# A nanobody against caspase-10, residue by residue

A helical glutamate, set beside a phenylalanine and a leucine, was the most distinctive residue of this site on caspase-10 (isoform X2, from Amniota). It placed a negative charge amid hydrophobic side chains, with an acidic stretch nearby.

Target sequence: MSSRNQSWIFGPEDNGREKLRRRLLSIDSNLGDLEVQKLKFLCRDFVPHKKLEKASSALDIFDHLINEELLSEEDTFLLAELLYIMKQNSLLRHLGYTKEQVKGLLPTRKQVSPFRL

Starting nanobody: EVQLVESGGGLVQAGGSLGLSCSASGLDIENSAMGWYRQAPGKQREFVARIYRRGLQFYADTVKGRFTISRDNAKNTVYLQMNSLKPEDTAVYYCSSIQGGGAVYWGQGTLVTVSS

Modelled complex:
């Protein structure tokens, strides 16, 4: 883990973003190359293809989701869906969800989410 | 206190159209994933549509092309426009808000009945 970029984290008021980043780092540490490829596949409809091709870690993909405003401290459910589809249920607790909550909010077998693959 | 209030339900003939609204208070819909679910009598609640912060929209296959989710952040209101309605769309429709950190809020529901 590299040291902080002090020019980017200067400011005590950014506690919410820092908390999100720490949770994302913890999630990333449990995702290997196979999971990164699954994330790339699942995110093809809402992250530009060129950015997905260059991504080498889950953190790169998470950063793209933040830049697209699909991931923030206030709204983490898209990431929760991705983790659930990938069978990474133990990581949902880092976002405050249980497996049962996420399952109850996803389409049934007859309904198709954008993540049906 | 968070409150979601659905409106616009009613009786409509098959092939018709109906617009639902969900007024939110106690939260800012711009900052959360908003959705519509429905429950027919004797059945489990099922997903209909979801809209994310940047306007990314997801639909159940059974409603794709017929239903449109949208929102008006200034009115703090989410909409579901339902076109080409079928009798199998008959259900109580619920608005939902999914918060970061795991809290999920539900409205009381509005009944939509589609007659053949």
């Amino acid at each position: 883990m590299s040291s902080r970029n002090q020019s980017w984290i200067f400011g005590p008021e950014d506690n919410g973003r820092e908390k999100l980043r720490r949770r994302l780092l913890s999630i990333d540490s449990n995702l290997g190359d196979l999971e990164v490829q699954k994330l790339k596949f699942l995110c093809r409809d809402f992250v530009p293809h060129k950015k997905l091709e260059k991504a080498s870690s889950a953190l790169d993909i998470f950063d793209h989701l933040i830049n697209e405003e699909l991931l923030s401290e206030e709204d983490t459910f898209l990431l929760a869906e991705l983790l659930y589809i990938m069978k990474q249920n133990s990581l949902l607790r880092h976002l405050g969800y249980t497996k049962e909550q996420v399952k109850g909010l996803l389409p049934t077998r007859k309904q198709v989410s954008p993540f049906r693959l | 206190e968070v409150q979601l209030v659905e409106s616009g339900g009613g009786l409509v003939q098959a092939g018709g159209s109906l617009g639902l609204s969900c007024s939110a208070s106690g939260l800012d819909i711009e900052n959360s994933a908003m959705g519509w679910y429905r429950q027919a009598p004797g059945k489990q609640r099922e997903f209909v549509a979801r809209i994310y912060r940047r306007g990314l929209q997801f639909y159940a296959d059974t409603v794709k092309g017929r239903f449109t989710i949208s929102r008006d952040n200034a009115k703090n209101t989410v909409y579901l426009q339902m076109n080409s309605l079928k009798p199998e769309d008959t259900a109580v429709y619920y608005c939902s808000s999914i918060q970061g950190g795991g809290a999920v809020y539900w409205g009381q529901g509005t009944l939509v009945t589609v007659s053949s």

Every structure and outcome described here came from computational prediction, and none was measured in an experiment. Residues are numbered sequentially along each chain, without an antibody numbering scheme.

In the starting model, the nanobody's Arg50 and Tyr52, in its second binding loop (CDR2), met that glutamate, target Glu81. Its Arg53 and Arg54 paired with target Glu69 and Glu68. CDR1 touched target Glu74 and Asp75, while CDR3 ran from Glu74 past Tyr97 to Leu105, which framework residues also covered. Each round made one or two substitutions in the running best and was judged against it.

## CDR2 and CDR3 around target Glu81 and Leu105

Round 1 put leucine in place of Tyr52 and arginine in place of Gly100, and predicted binding was weaker. Tyr52 had rested against target Leu78 and hydrogen-bonded to Glu81, while Gly100 had shared a backbone hydrogen bond with target Glu74. Leucine lacks a hydroxyl, and arginine needs far more room than glycine. Either could have mattered, but the variant could not be placed reliably on the target.

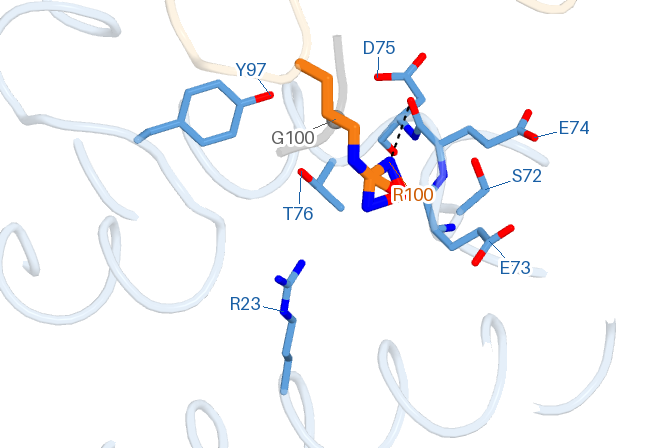
Arginine in place of Gly100 near target Glu74, Asp75 and Thr76, with the old residue in gray, the new one in orange and the target's residues in blue. Dashes in these pictures mark polar contacts in a single prediction; the discussion ignores those that don't recur across predictions.

In round 2, asparagine in place of Val104 was predicted to be deleterious. Valine had lain against target Leu105, as had the nanobody's Tyr37 and Trp106. A polar amide probably suited this hydrophobic cluster less well, although there was no dependable pose to confirm it. The starting design remained the running best.

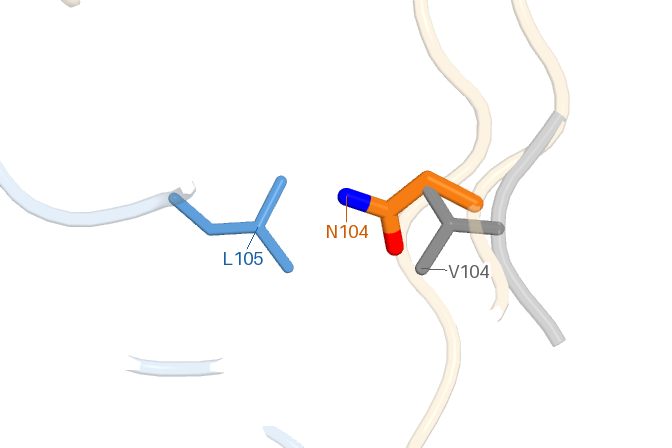
Asparagine in place of Val104 beside target Leu105, with the variant laid onto the earlier design's pose.

Lysine in place of Phe58, in round 3, made predicted binding stronger. Phenylalanine had touched target Leu78 and Pro114. Lysine lay along target Pro107, Ser113 and Phe115 and formed a salt bridge with Glu81. The nanobody's Tyr52 and Leu56 also gained contact with target Phe115, and Leu56 with Leu78. A hydrocarbon stem ending in a positive charge plausibly matched this mixed surface better than a ring did. Lys58 was carried forward.

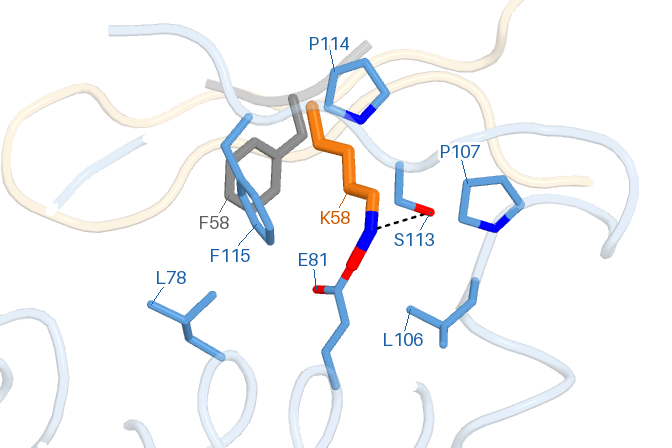
Lysine in place of Phe58 among target Leu78, Glu81, Pro107 and Phe115.

Round 4 tried proline in place of Ile98, which was predicted to be beneficial. Proline touched the same target residues as isoleucine had (Phe77, Tyr97 and Leu105), and CDR2 even lost some packing, so the contacts did not explain the gain. Because its ring restricts the backbone, proline may have held CDR3 in a suitable shape. Pro98 joined the running best.

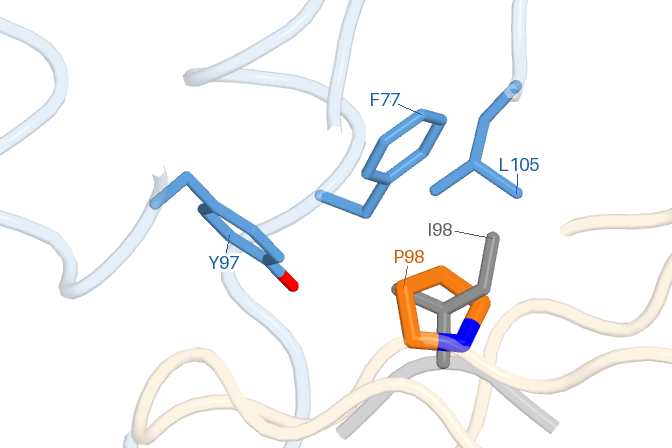
Proline in place of Ile98 beside target Phe77, Tyr97 and Leu105.

## The rim of the site and the CDR2 arginines

With lysine in place of Asn31 and asparagine in place of Gly101, round 5 gave stronger predicted binding. Before and after, position 31 only grazed target Glu74 and Asp75, and position 101 only grazed Arg23, Leu95 and Gly96. New hydrogen bonds appeared next door, from the backbone of Gly100 to target Arg23 and from that of Gly102 to the backbone of target Leu95. Meanwhile, Arg54 lost its packing with target Glu69, and Pro98 with Leu105.

Lysine may have complemented the acidic surroundings, and asparagine may have settled the loop, but neither was tested alone. Both were kept.

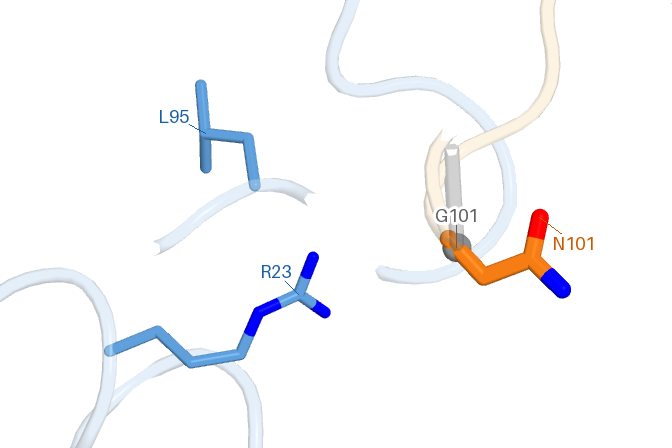
Asparagine in place of Gly101 near target Arg23 and Leu95.

Phenylalanine in place of Arg50 was predicted to be neutral in round 6. The ring kept contact with target Phe77 but gave up the salt bridge to Glu81 and the hydrogen bond to the Leu105 backbone. CDR2 also lost some packing against target Phe115 and Leu117. The salt bridge may have been dispensable because the nanobody's Lys58 also paired with Glu81. The running best retained Arg50.

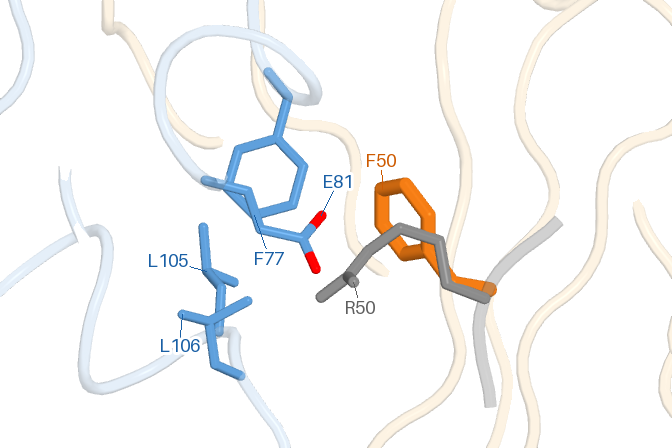
Phenylalanine in place of Arg50 among target Phe77, Glu81 and Leu105.

Round 7 combined serine in place of Arg53 with valine in place of Gln99, and predicted binding weakened. Serine hydrogen-bonded to the backbone of target Glu69 but could not replace the salt bridge to its side chain. Position 99 lost its backbone hydrogen bond to target Tyr97, although Pro98 picked one up, and Gly100 lost its bonds to target Arg23 and Thr76. The missing charge, a disturbed CDR3 or both could have been responsible, and neither substitution was kept.

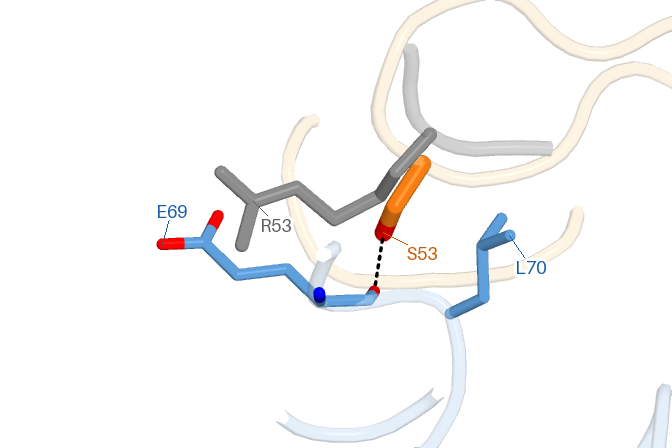
Serine in place of Arg53 beside target Glu69 and Leu70.

## Backbone contacts along target Glu74 to Thr76

In round 8, proline in place of Gly100 led to weaker predicted binding. Glycine's backbone had hydrogen-bonded to target Arg23, Glu74 and Thr76, whereas proline merely leaned on Glu74. The bond from the nanobody's Gly102 to target Leu95 also vanished. Proline has no backbone NH to donate and cannot adopt many of glycine's conformations, so the rigidity that may have helped at position 98 seemed out of place here.

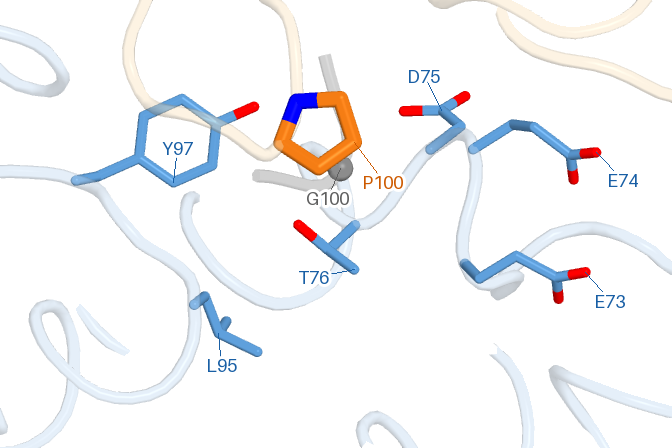
Proline in place of Gly100 near target Glu74, Thr76, Leu95 and Tyr97.

Glycine in place of Ala33 left predicted binding about the same in round 9, and alanine stayed. The hydrogen bond to target Asp75 survived, as was reasonable for a bond made by the backbone. The nanobody's Arg50 lost its salt bridge to target Glu81, again with little apparent cost.

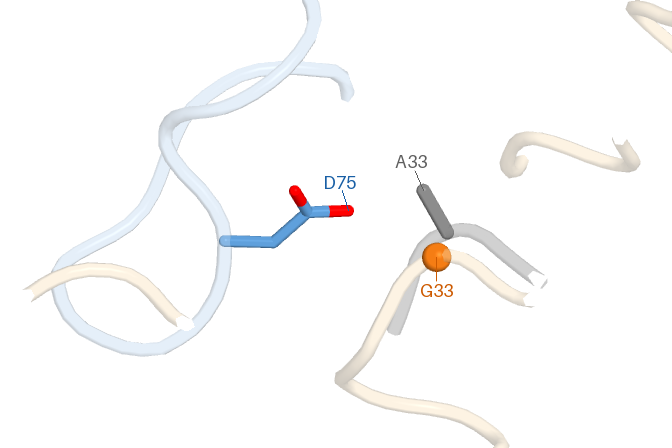
Glycine in place of Ala33 beside target Asp75.

Round 10 put tyrosine in place of Ala33, and predicted binding was far weaker. Tyrosine kept the backbone bond to target Asp75 and added packing against Phe77. However, the nanobody's Arg50 lost its contact with Phe77 and its bond to target Leu105, and Tyr52 lost its bond to target Glu81. The large ring probably crowded its CDR2 neighbours. A side chain can gain a contact of its own and still cost the interface more than it adds.

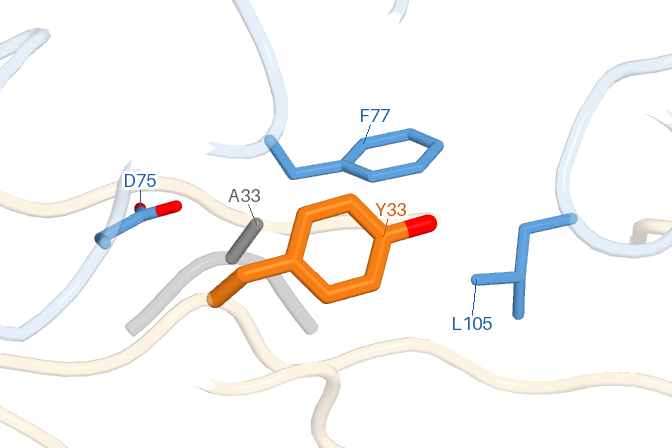
Tyrosine in place of Ala33 near target Asp75, Phe77 and Leu105.

## CDR3 between target Glu74 and Leu105

Serine in place of Gly102 and asparagine in place of Val104, paired in round 11, were predicted to be deleterious. Position 102 lost its backbone bonds to target Leu95 and Gln101. Asn104 hydrogen-bonded to Gln101 but did not keep valine's contact with target Leu105. CDR3 also lost bonds to target Tyr97 and Arg23, while gaining one to Gly96. The loop appeared to have shifted, and since Asn104 had already fared poorly alone, serine's share was uncertain.

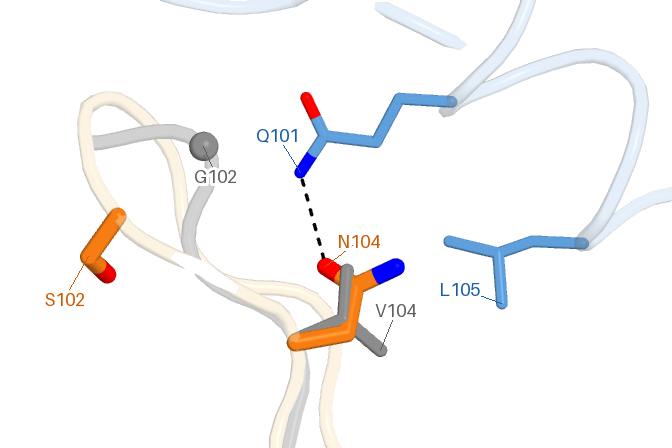
Serine in place of Gly102 and asparagine in place of Val104 near target Gln101 and Leu105, with the old binder laid onto the new pose.

Round 12 tested arginine in place of Gly100 by itself, and predicted binding became much weaker. Despite the acidic surroundings, arginine formed no salt bridge and simply lay against target Glu74. Glycine's backbone bonds were lost, as was the bond from Gly102 to target Leu95. Proline had caused the same losses, which suggested that this position depended on glycine's small size or backbone freedom.

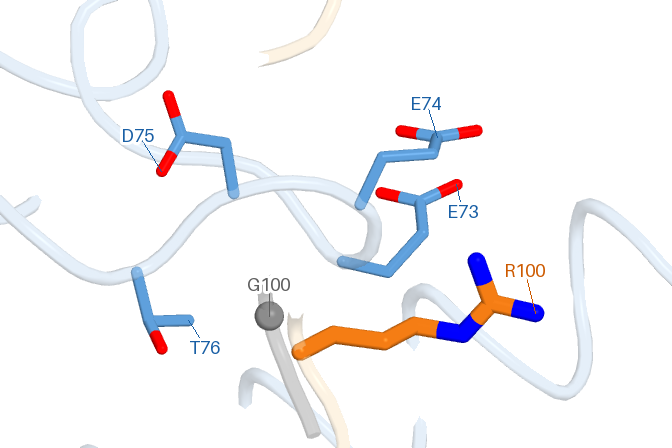
Arginine in place of Gly100 beside target Glu73, Glu74, Asp75 and Thr76.

## The CDR2 arginines together with CDR3

In round 13, phenylalanine in place of Arg50 with proline in place of Gly100 was predicted to be strongly deleterious. No trustworthy pose emerged, so the new contacts were unknown. Separately, the first had been neutral and the second had cost less than the pair did. Arg50's polar bonds to target Glu81 and Leu105 may have mattered more once Gly100 no longer anchored CDR3.

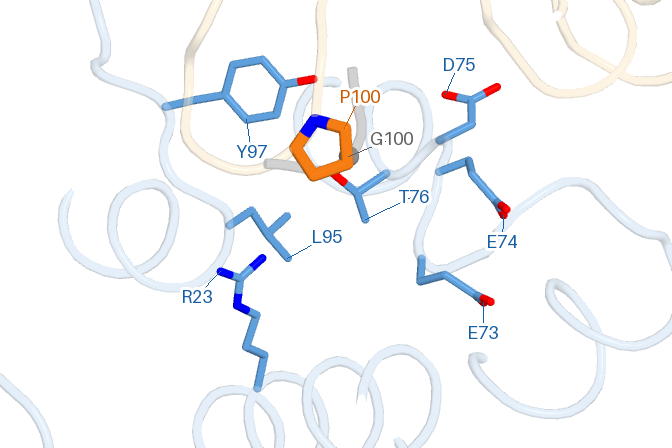
Proline in place of Gly100 near target Arg23, Glu74, Thr76 and Tyr97.

Round 14 introduced serine in place of Arg53 and asparagine in place of Val104, giving far weaker predicted binding. Position 53 traded its salt bridge with target Glu69 for a hydrogen bond to Asp75. Position 104 again moved from target Leu105 to Gln101, and CDR3 lost bonds to Tyr97 and Arg23. The new hydrogen bonds apparently could not make up for losses in both loops.

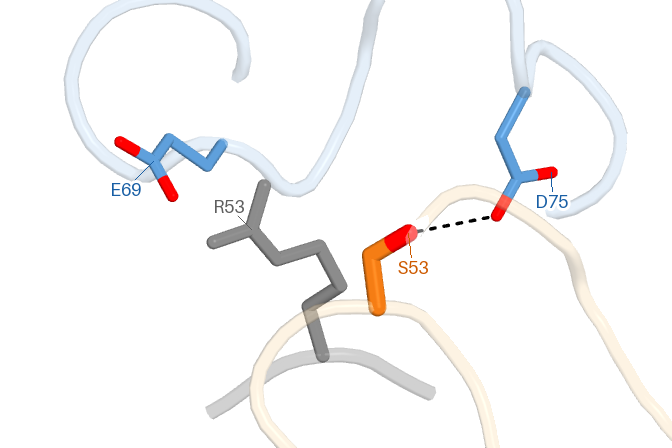
Serine in place of Arg53 with target Glu69 and Asp75.

Phenylalanine in place of Arg50 and asparagine in place of Val104 made predicted binding much weaker in round 15. Phe50 retained only the contact with target Phe77, Asn104 turned to target Gln101, and Pro98 and Gln99 lost their hold on target Tyr97. Each substitution removed a contact with target Leu105, which may have compounded the damage. As in round 13, a substitution that was neutral alone could not be assumed harmless in combination.

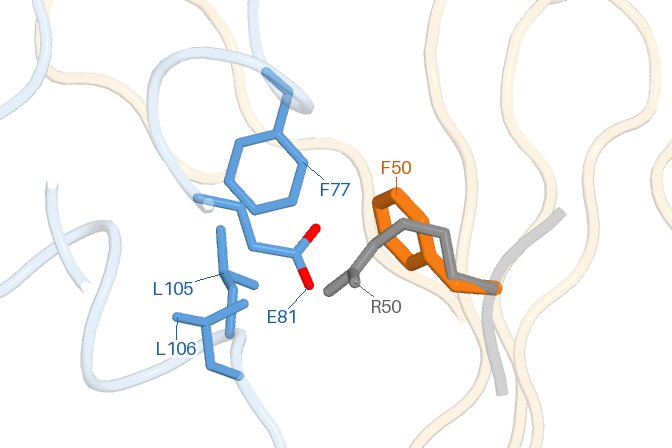
Phenylalanine in place of Arg50 near target Phe77, Glu81, Leu105 and Leu106.

Round 16 paired serine in place of Arg53 with serine in place of Gly102, and the pair was predicted to be deleterious. Ser53 again bonded to target Asp75 and left Glu69, while Ser102 found no lasting partner. The nanobody's Gln99 and Gly100 lost backbone bonds to target Tyr97, Arg23 and Glu74. A side chain at 102 may have reshaped the loop, but that effect could not be separated from the lost salt bridge.

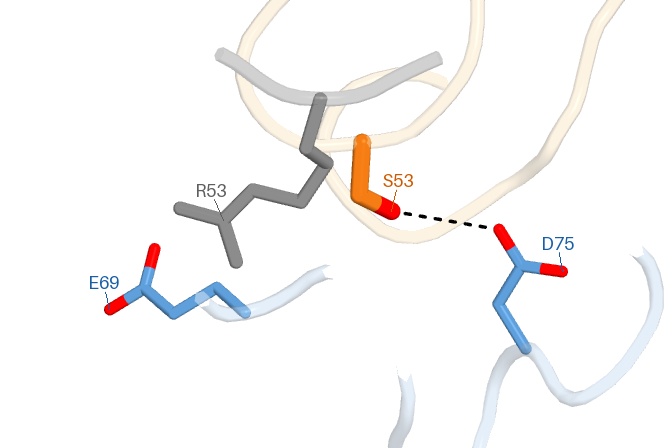
Serine in place of Arg53 near target Glu69 and Asp75.

## The interface as a whole

The best design overall came from round 5 and carried Lys31, Lys58, Pro98 and Asn101. Its predicted binding was far stronger than that of the starting nanobody, and its interface was modelled with moderate confidence.

Final sequence: EVQLVESGGGLVQAGGSLGLSCSASGLDIEKSAMGWYRQAPGKQREFVARIYRRGLQKYADTVKGRFTISRDNAKNTVYLQMNSLKPEDTAVYYCSSPQGNGAVYWGQGTLVTVSS

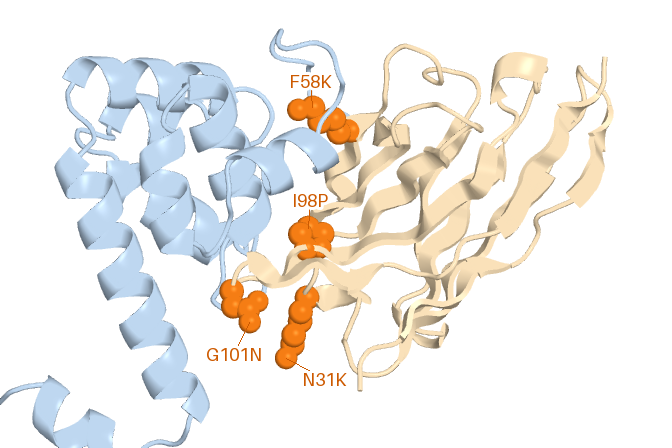
The final complex, with the target in pale blue, the nanobody in pale orange and the side chains that differ from the start as orange spheres.

Around target Glu81, the predictions favored side chains that combine packing with a polar tip: lysine at nanobody position 58, alongside the retained Tyr52 and Arg50. Leu56 covered the adjoining hydrophobic surface, and Arg53 and Arg54 matched target Glu69 and Glu68, although Arg53 was only ever replaced alongside another substitution.

In CDR3, they favored proline at 98 against target Phe77 and Tyr97, glycine at 100 for close backbone hydrogen bonding, and hydrophobic valine at 104 against target Leu105. Glycine also seemed preferable at 102, on less direct evidence. Position 33 suited alanine or glycine, and Lys31 and Asn101 were favored as a pair.

The predictions argued against a bulky ring at 33, proline or arginine at 100, asparagine at 104, and giving up Arg50 or Arg53 while also disturbing CDR3.